# Designing a nanobody against Hsp15

The target is heat shock protein Hsp15 from Geminicoccaceae: MNASELRLDKWLWHARFARSRDKAAALIQERKVRINGQLATKLHHRLRLGDVVVLNDPSAIRVMRVRGLGLRRGSATDAVELYETLAVETA

Starting nanobody, numbered sequentially: EVQLVESGGGQVETGGSLRLSCQASGSISRFILLAWFRQRPGKEREFVATIVRRNGSTTYGSSVKGRFTISRDNAKSTVYLQMNSLKPEDTAVYYCYAISRLTESWGQGTQVTVSS

Co-folded model of the target and the binder:
Amino acid sequence: MNASELRLDKWLWHARFARSRDKAAALIQERKVRINGQLATKLHHRLRLGDVVVLNDPSAIRVMRVRGLGLRRGSATDAVELYETLAVETA
Amino acid sequence: EVQLVESGGGQVETGGSLRLSCQASGSISRFILLAWFRQRPGKEREFVATIVRRNGSTTYGSSVKGRFTISRDNAKSTVYLQMNSLKPEDTAVYYCYAISRLTESWGQGTQVTVSS
């Protein structure tokens, strides 16, 4: 049975926005992640298909819509299928 | 701090149209993305539409694509949502949203009610 939701820290790692679970945790703890416009403060926040994720770091701001959750951290090709990029702007 | 105020909500019959406006207290040209979200009764807030600064491209939620149009008028510091062919499922509080690398603003929301 496929899950209908996934922990935010795990999704960031699956989608390759973080190289490790620890790095994903850092993004959340450093207030760099918003879900549907609300600041994400918990690593285990339940992320669902169709949610809008904003990742704002010093190099760029990215706005993405969740398209998949992934069963595991796959290849880079697998990772890009997990989201649709809505907007991006580099510093 | 830029404040966003939505207007144009109200009650309309199925098949009708409404135009929402979102007036900003300052320039909207600095935001990389302007958007509308909505919260339907008993549901979590969901994405409706975006427009990006750089090239003006727009993106829509699947349930509203083809019926809703987001636009902006930088001179008036205003974001619009034209909603056509409204359905009871579109009943929600609609929120205007703006974000840049440095700041984020939400409107207070405006109620749209679509009667059968």
């Amino acid at each position: 049975m496929n899950a209908s939701e996934l922990r935010l820290d795990k999704w960031l790692w699956h989608a390759r926005f973080a190289r490790s679970r620890d790095k994903a945790a850092a993004l959340i703890q450093e207030r760099k992640v918003r879900i549907n416009g609300q600041l994400a403060t918990k690593l285990h926040h339940r992320l669902r298909l169709g949610d809008v994720v904003v990742l704002n770091d010093p190099s760029a701001i990215r706005v993405m819509r969740v398209r998949g959750l992934g069963l595991r951290r796959g290849s880079a090709t697998d990772a890009v299928e997990l989201y649709e990029t809505l907007a991006v702007e580099t510093a | 701090e830029v404040q966003l105020v939505e207007s144009g909500g109200g009650q309309v019959e199925t098949g009708g149209s409404l135009r929402l406006s979102c007036q900003a207290s300052g320039s909207i040209s600095r935001f990389i993305l302007l958007a509308w979200f909505r919260q339907r009764p008993g549901k979590e807030r969901e994405f409706v539409a975006t427009i990006v600064r750089r090239n003006g491209s727009t993106t829509y939620g699947s349930s509203v694509k083809g019926r809703f149009t987001i636009s902006r008028d930088n001179a008036k510091s205003t974001v619009y949502l034209q909603m056509n062919s409204l359905k009871p499922e579109d009943t929600a509080v609609y929120y205007c949203y703006a974000i840049s690398r440095l700041t984020e603003s939400w409107g207070q929301g405006t109620q749209v009610t679509v009667s059968s």

All structures and binding changes here are computer predictions, not laboratory measurements.

## Variant 1

The binder's Y97 rests on target G37, and its S100 grazes target N56 and I61. What follows from Y to V at position 97 and S to P at position 100?

The pair is expected to hurt, so the starting design remains the running best. No reliable pose emerges, leaving no contacts to explain why.

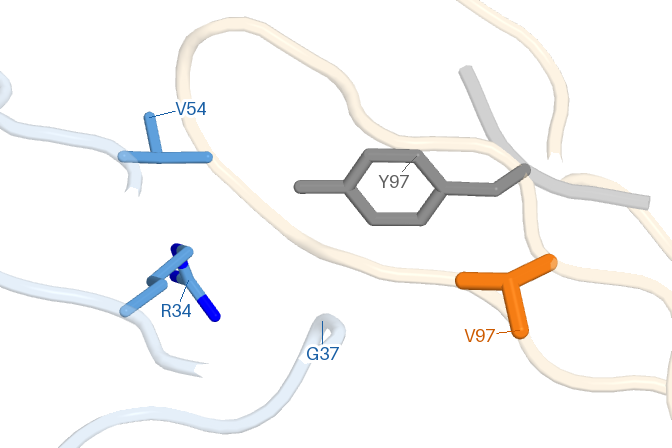
Y to V at position 97 near target R34, G37 and V54, with the old side chain gray, the new orange and the target's residues blue. Only one of the repeated predictions is pictured each time, with dashes for its possible hydrogen bonds; the description keeps to bonds found in a majority of the models.

## Variant 2

In CDR1, L33 touches target V63. How does L to F at position 33 fare?

It is expected to help greatly and joins the running best. F33 spans target V52, V63 and L86, probably covering this hydrophobic patch better with its broad ring.

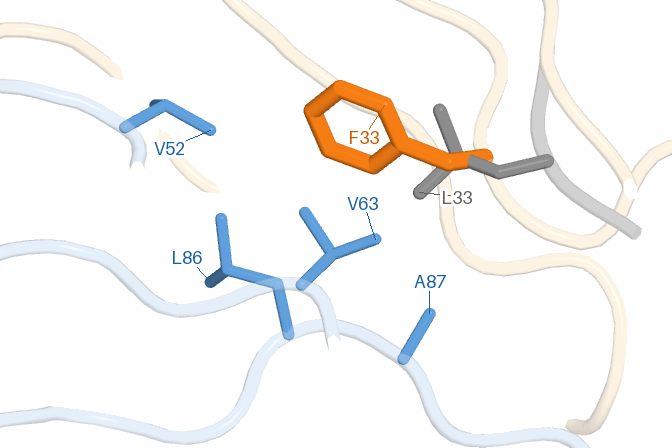
L to F at position 33, with target V52, V63 and L86.

## Variant 3

In CDR3, I99 lies against target I61. What about I to V at position 99?

This replacement is expected to hurt and is dropped. One carbon smaller, valine only brushes target I61, suggesting lost hydrophobic packing.

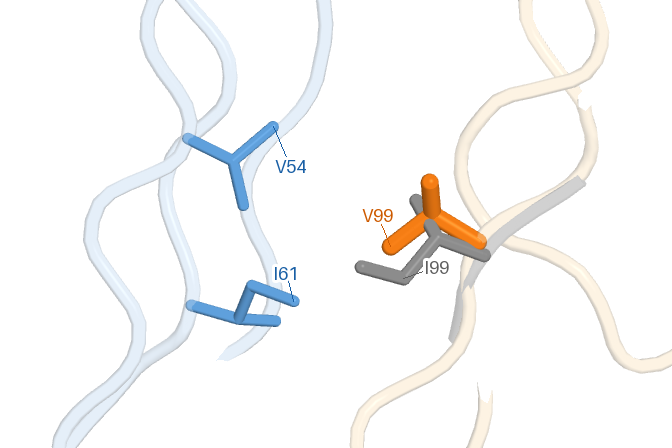
I to V at position 99, with target V54 and I61.

## Variant 4

Binder F33 covers the hydrophobic patch, and T59 meets target L86. What comes of F to I at position 33 and T to H at position 59?

Together they are expected to hurt, and neither stays. H59 still meets target L86, but I33 reaches only target V63, making the missing ring the likelier cause.

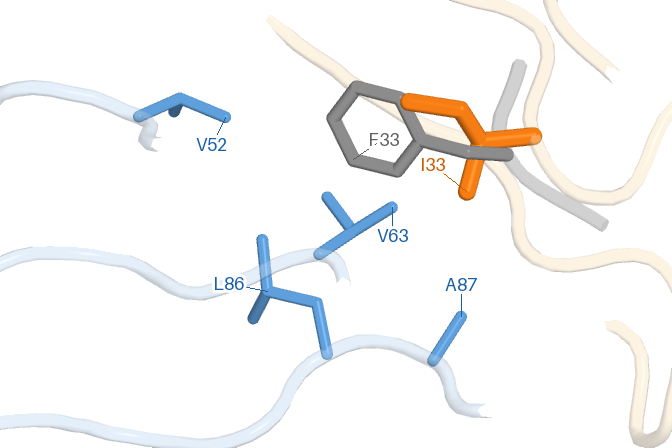
F to I at position 33, with target V52, V63 and L86.

## Variant 5

Binder R53 forms a salt bridge with target E89. What if R to F at position 53 accompanies F to L at position 33, on the patch?

Expected to hurt badly, the variant is discarded. F53 makes no lasting contact, and L33 touches only target V63. Undoing the earlier gain probably matters, and the lost bridge may add to the cost.

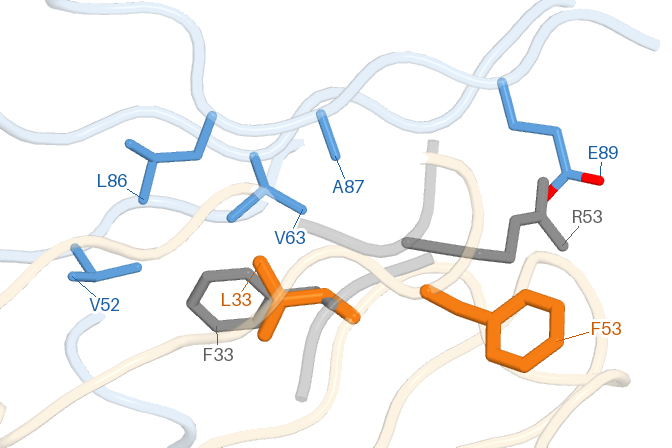
F to L at position 33 and R to F at position 53, with target V63 and E89.

## Variant 6

Binder I32 touches target I61, A87 and E89, while I99 also meets I61. How do I to R at position 32 and I to F at position 99 fare?

They are expected to hurt severely and are dropped. R32 pairs with target E89 and F99 reaches target R34, but F33 loses target V52 and L86. The added bulk may dislodge it.

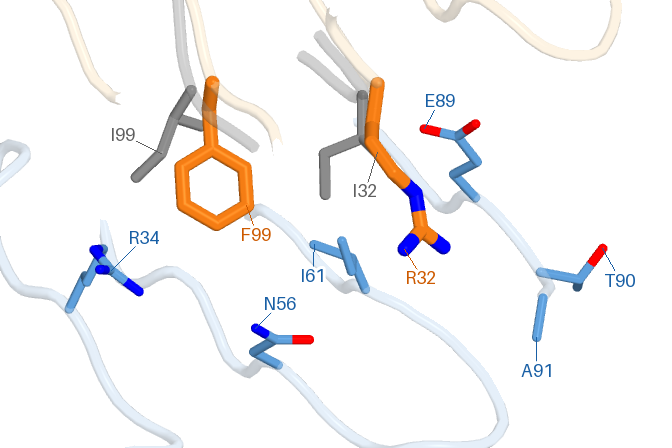
I to R at position 32 and I to F at position 99 near target R34, I61 and E89, with the old binder overlaid on the new pose.

## Variant 7

Binder F33 covers the patch, Y97 meets target G37, R101 touches target I61, E89 and A91, and E104 bridges to target R34. What follows from F to G at position 33, Y to M at position 97, R to G at position 101 and E to D at position 104?

The set is expected to hurt greatly, and the running best stands. D104 keeps its salt bridge, but G33 leaves the patch, the pose moves and R53 loses target E89. Removing two large side chains probably undermines the fit.

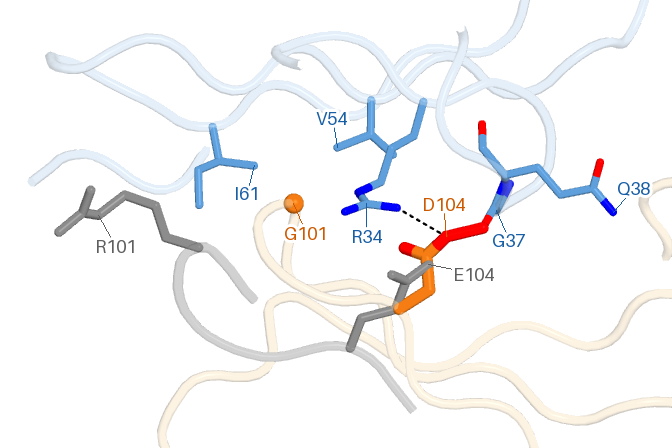
R to G at position 101 and E to D at position 104 near target R34 and I61, with the old binder overlaid on the new pose.

## Variant 8

Binder R53 pairs with target E89, and R101 lies along target I61, E89 and A91. What about R to H at position 53 and R to Y at position 101?

Both are dropped, as the combination is expected to hurt badly. Y101 keeps those neighbours and adds a backbone hydrogen bond to target E89, while H53 disengages. The lost salt bridge plausibly contributes.

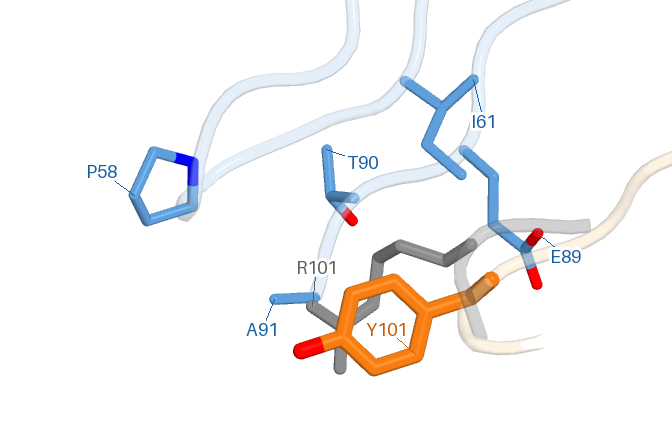
R to Y at position 101, with target I61, E89 and A91.

## Variant 9

Binder I32 and, faintly, S100 touch target I61 and E89, while F33 covers the patch and E104 pairs with target R34. What comes of I to S at position 32, F to Y at position 33, S to D at position 100 and E to Y at position 104?

This variant is expected to hurt severely and is set aside. S32 hydrogen-bonds to target E89 but loses I61, Y33 trades target V52 for A87, and Y104 cannot form the salt bridge. No single cause is isolated.

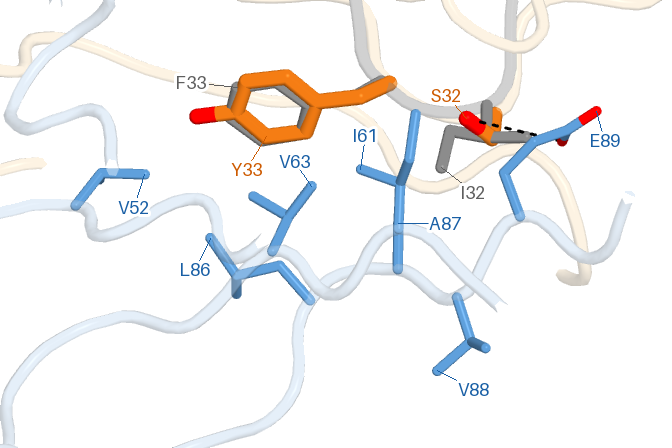
F to Y at position 33 and I to S at position 32, with target V52, I61 and E89.

## Variant 10

Binder I99 and R101 both contact target I61. How do I to Y at position 99 and R to L at position 101 fare?

They are expected to hurt greatly, so neither stays. Y99 adds target R34 and V54, but L101 loses target E89 and A91, and F33 slips off target V52 and L86. Again, a ring at position 99 may disturb F33.

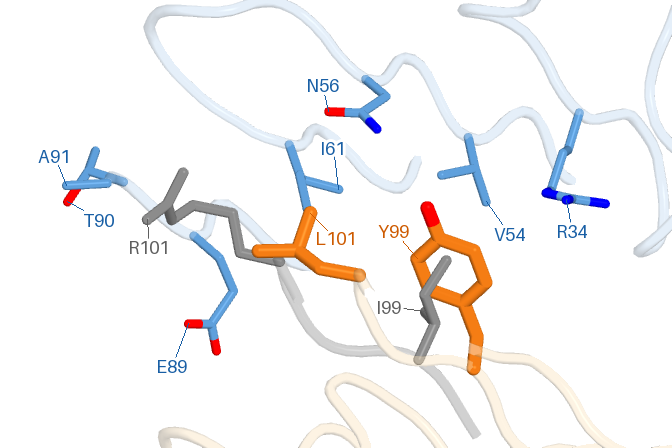
I to Y at position 99 and R to L at position 101, with target R34, V54 and I61.

## Variant 11

Binder F33 sits on the patch, and S100 skims target I61 and E89. What about F to M at position 33 and S to R at position 100?

Expected to hurt badly, the pair is discarded. R100 makes only glancing contacts, and M33 retains just target V63. A flexible chain seems a poor substitute for the ring.

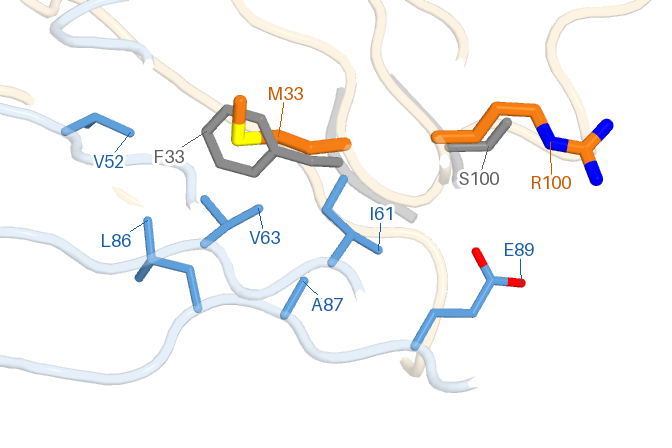
F to M at position 33 and S to R at position 100, with target I61, V63 and E89.

## Variant 12

Binder S57 and T103 lack stable contacts, S100 skims the target, and E104 pairs with target R34. What follows from S to K at position 57, S to N at position 100, T to E at position 103 and E to Q at position 104?

The combination is expected to help and becomes the running best. K57 gains a salt bridge to target E84, N100 and E103 make little or no contact, and Q104 touches target R34 without a bridge. The new charge pair may explain the gain, though it is not tested alone.

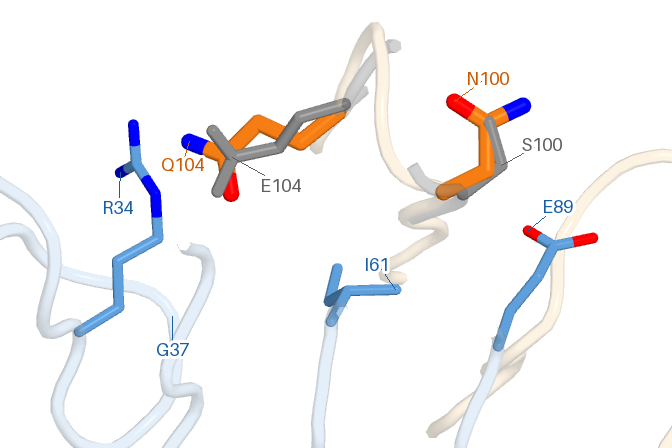
E to Q at position 104 and S to N at position 100, with target R34, I61 and E89.

## Variant 13

Binder Y97 rests on target G37. What does Y to W at position 97 do?

It is expected to make little difference, so tyrosine stays. The larger ring also reaches target R34 and V54, but these contacts bring no evident benefit.

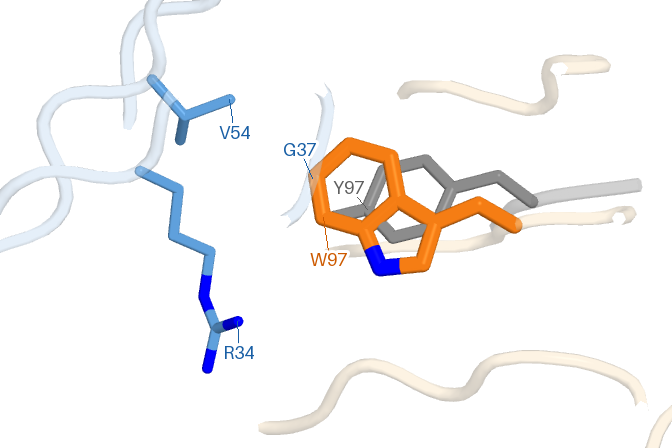
Y to W at position 97, with target R34, G37 and V54.

## Variant 14

Binder T50 meets target L86, I99 and, lightly, N100 meet target I61, and Q104 meets target R34. What comes of T to Y at position 50, I to L at position 99, N to K at position 100 and Q to E at position 104?

The set is expected to hurt greatly and is dropped. The bridge to target R34 returns and L99 adds target V54, but T59 loses target L86 and R101 loses its backbone hydrogen bond to target N56. Y50 may crowd out binder T59.

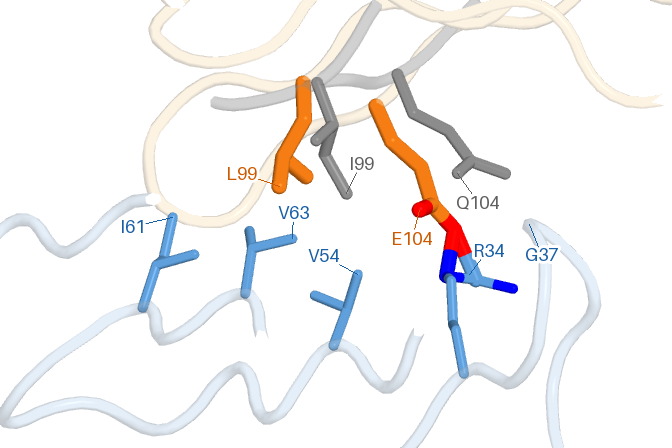
I to L at position 99 and Q to E at position 104, with target R34, V54 and I61.

## Variant 15

Binder R101 makes that backbone bond to target N56 and touches target I61 and A91. How does R to Y at position 101 fare alone?

Arginine stays, because the replacement is expected to hurt. Tyrosine preserves the packing but not the hydrogen bond, so arginine may position the loop better.

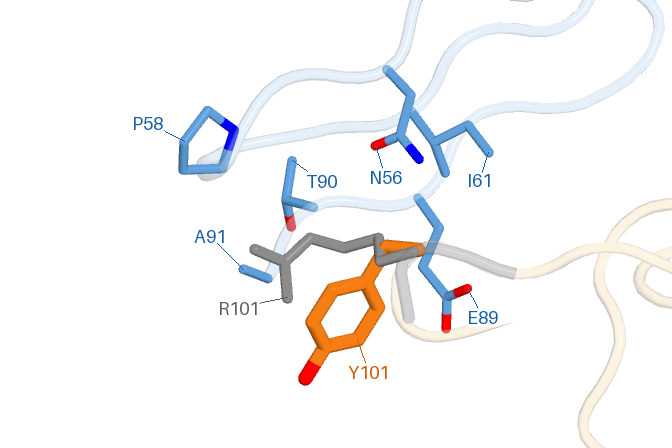
R to Y at position 101, with target N56, I61 and A91.

## Variant 16

Binder F33 covers the patch, Y97 meets target G37, and I99 and R101 share target I61. What about F to W at position 33, Y to W at position 97, I to R at position 99 and R to Y at position 101?

These are expected to hurt severely, leaving the running best unchanged. The pose is too uncertain for contacts to supply a reason.

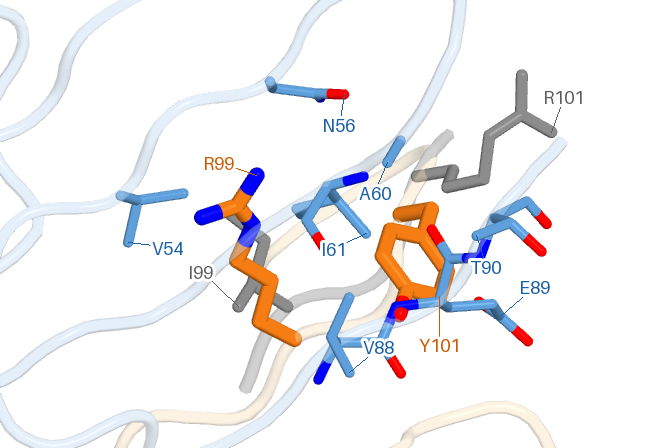
R to Y at position 101 and I to R at position 99 near target N56 and I61, with the variant overlaid on the earlier pose.

## Variant 17

Binder I32 touches target I61, A87 and E89, and the binder's own V52 grazes target L86. What follows from I to V at position 32 and V to A at position 52?

The pair is expected to help, and both are kept. V32 touches target I61, V88 and E89, A52 has no persistent contact, and F33 gains target A87. Smaller side chains may let the ring settle closer.

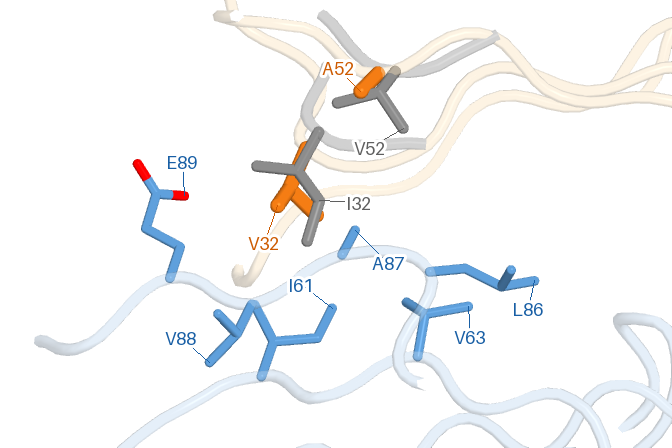
I to V at position 32 and V to A at position 52, with target I61, L86, A87 and V88.

## What this target wants

The best design overall, predicted to bind far better than the start, is variant 17: EVQLVESGGGQVETGGSLRLSCQASGSISRFVFLAWFRQRPGKEREFVATIARRNGKTTYGSSVKGRFTISRDNAKSTVYLQMNSLKPEDTAVYYCYAINRLEQSWGQGTQVTVSS

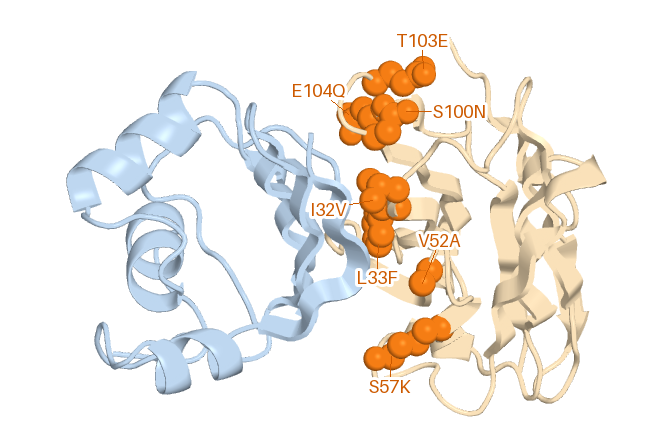
The final complex, with the target pale blue, the binder pale orange and side chains that differ from the start as orange spheres.

The predictions most clearly favor phenylalanine at binder position 33, covering target V52, V63, L86 and A87. They also favor isoleucine at 99 against target I61 and arginine at 101 beside target N56. With less certainty, since these were changed in groups, they favor positive charges at 53 and 57, near target E89 and E84, and small hydrophobic residues at 32 and 52. The K57 bridge, however, is absent from the final model.

Position 97 accepts tyrosine or tryptophan. The binder's framework residues F37, E44, R45, F47 and W106 also contact the target but were never varied.

The predictions argue against aliphatic side chains at 33, valine at 99 and tyrosine at 101, and probably against rings at 99 or any new contact that pulls F33 off its patch.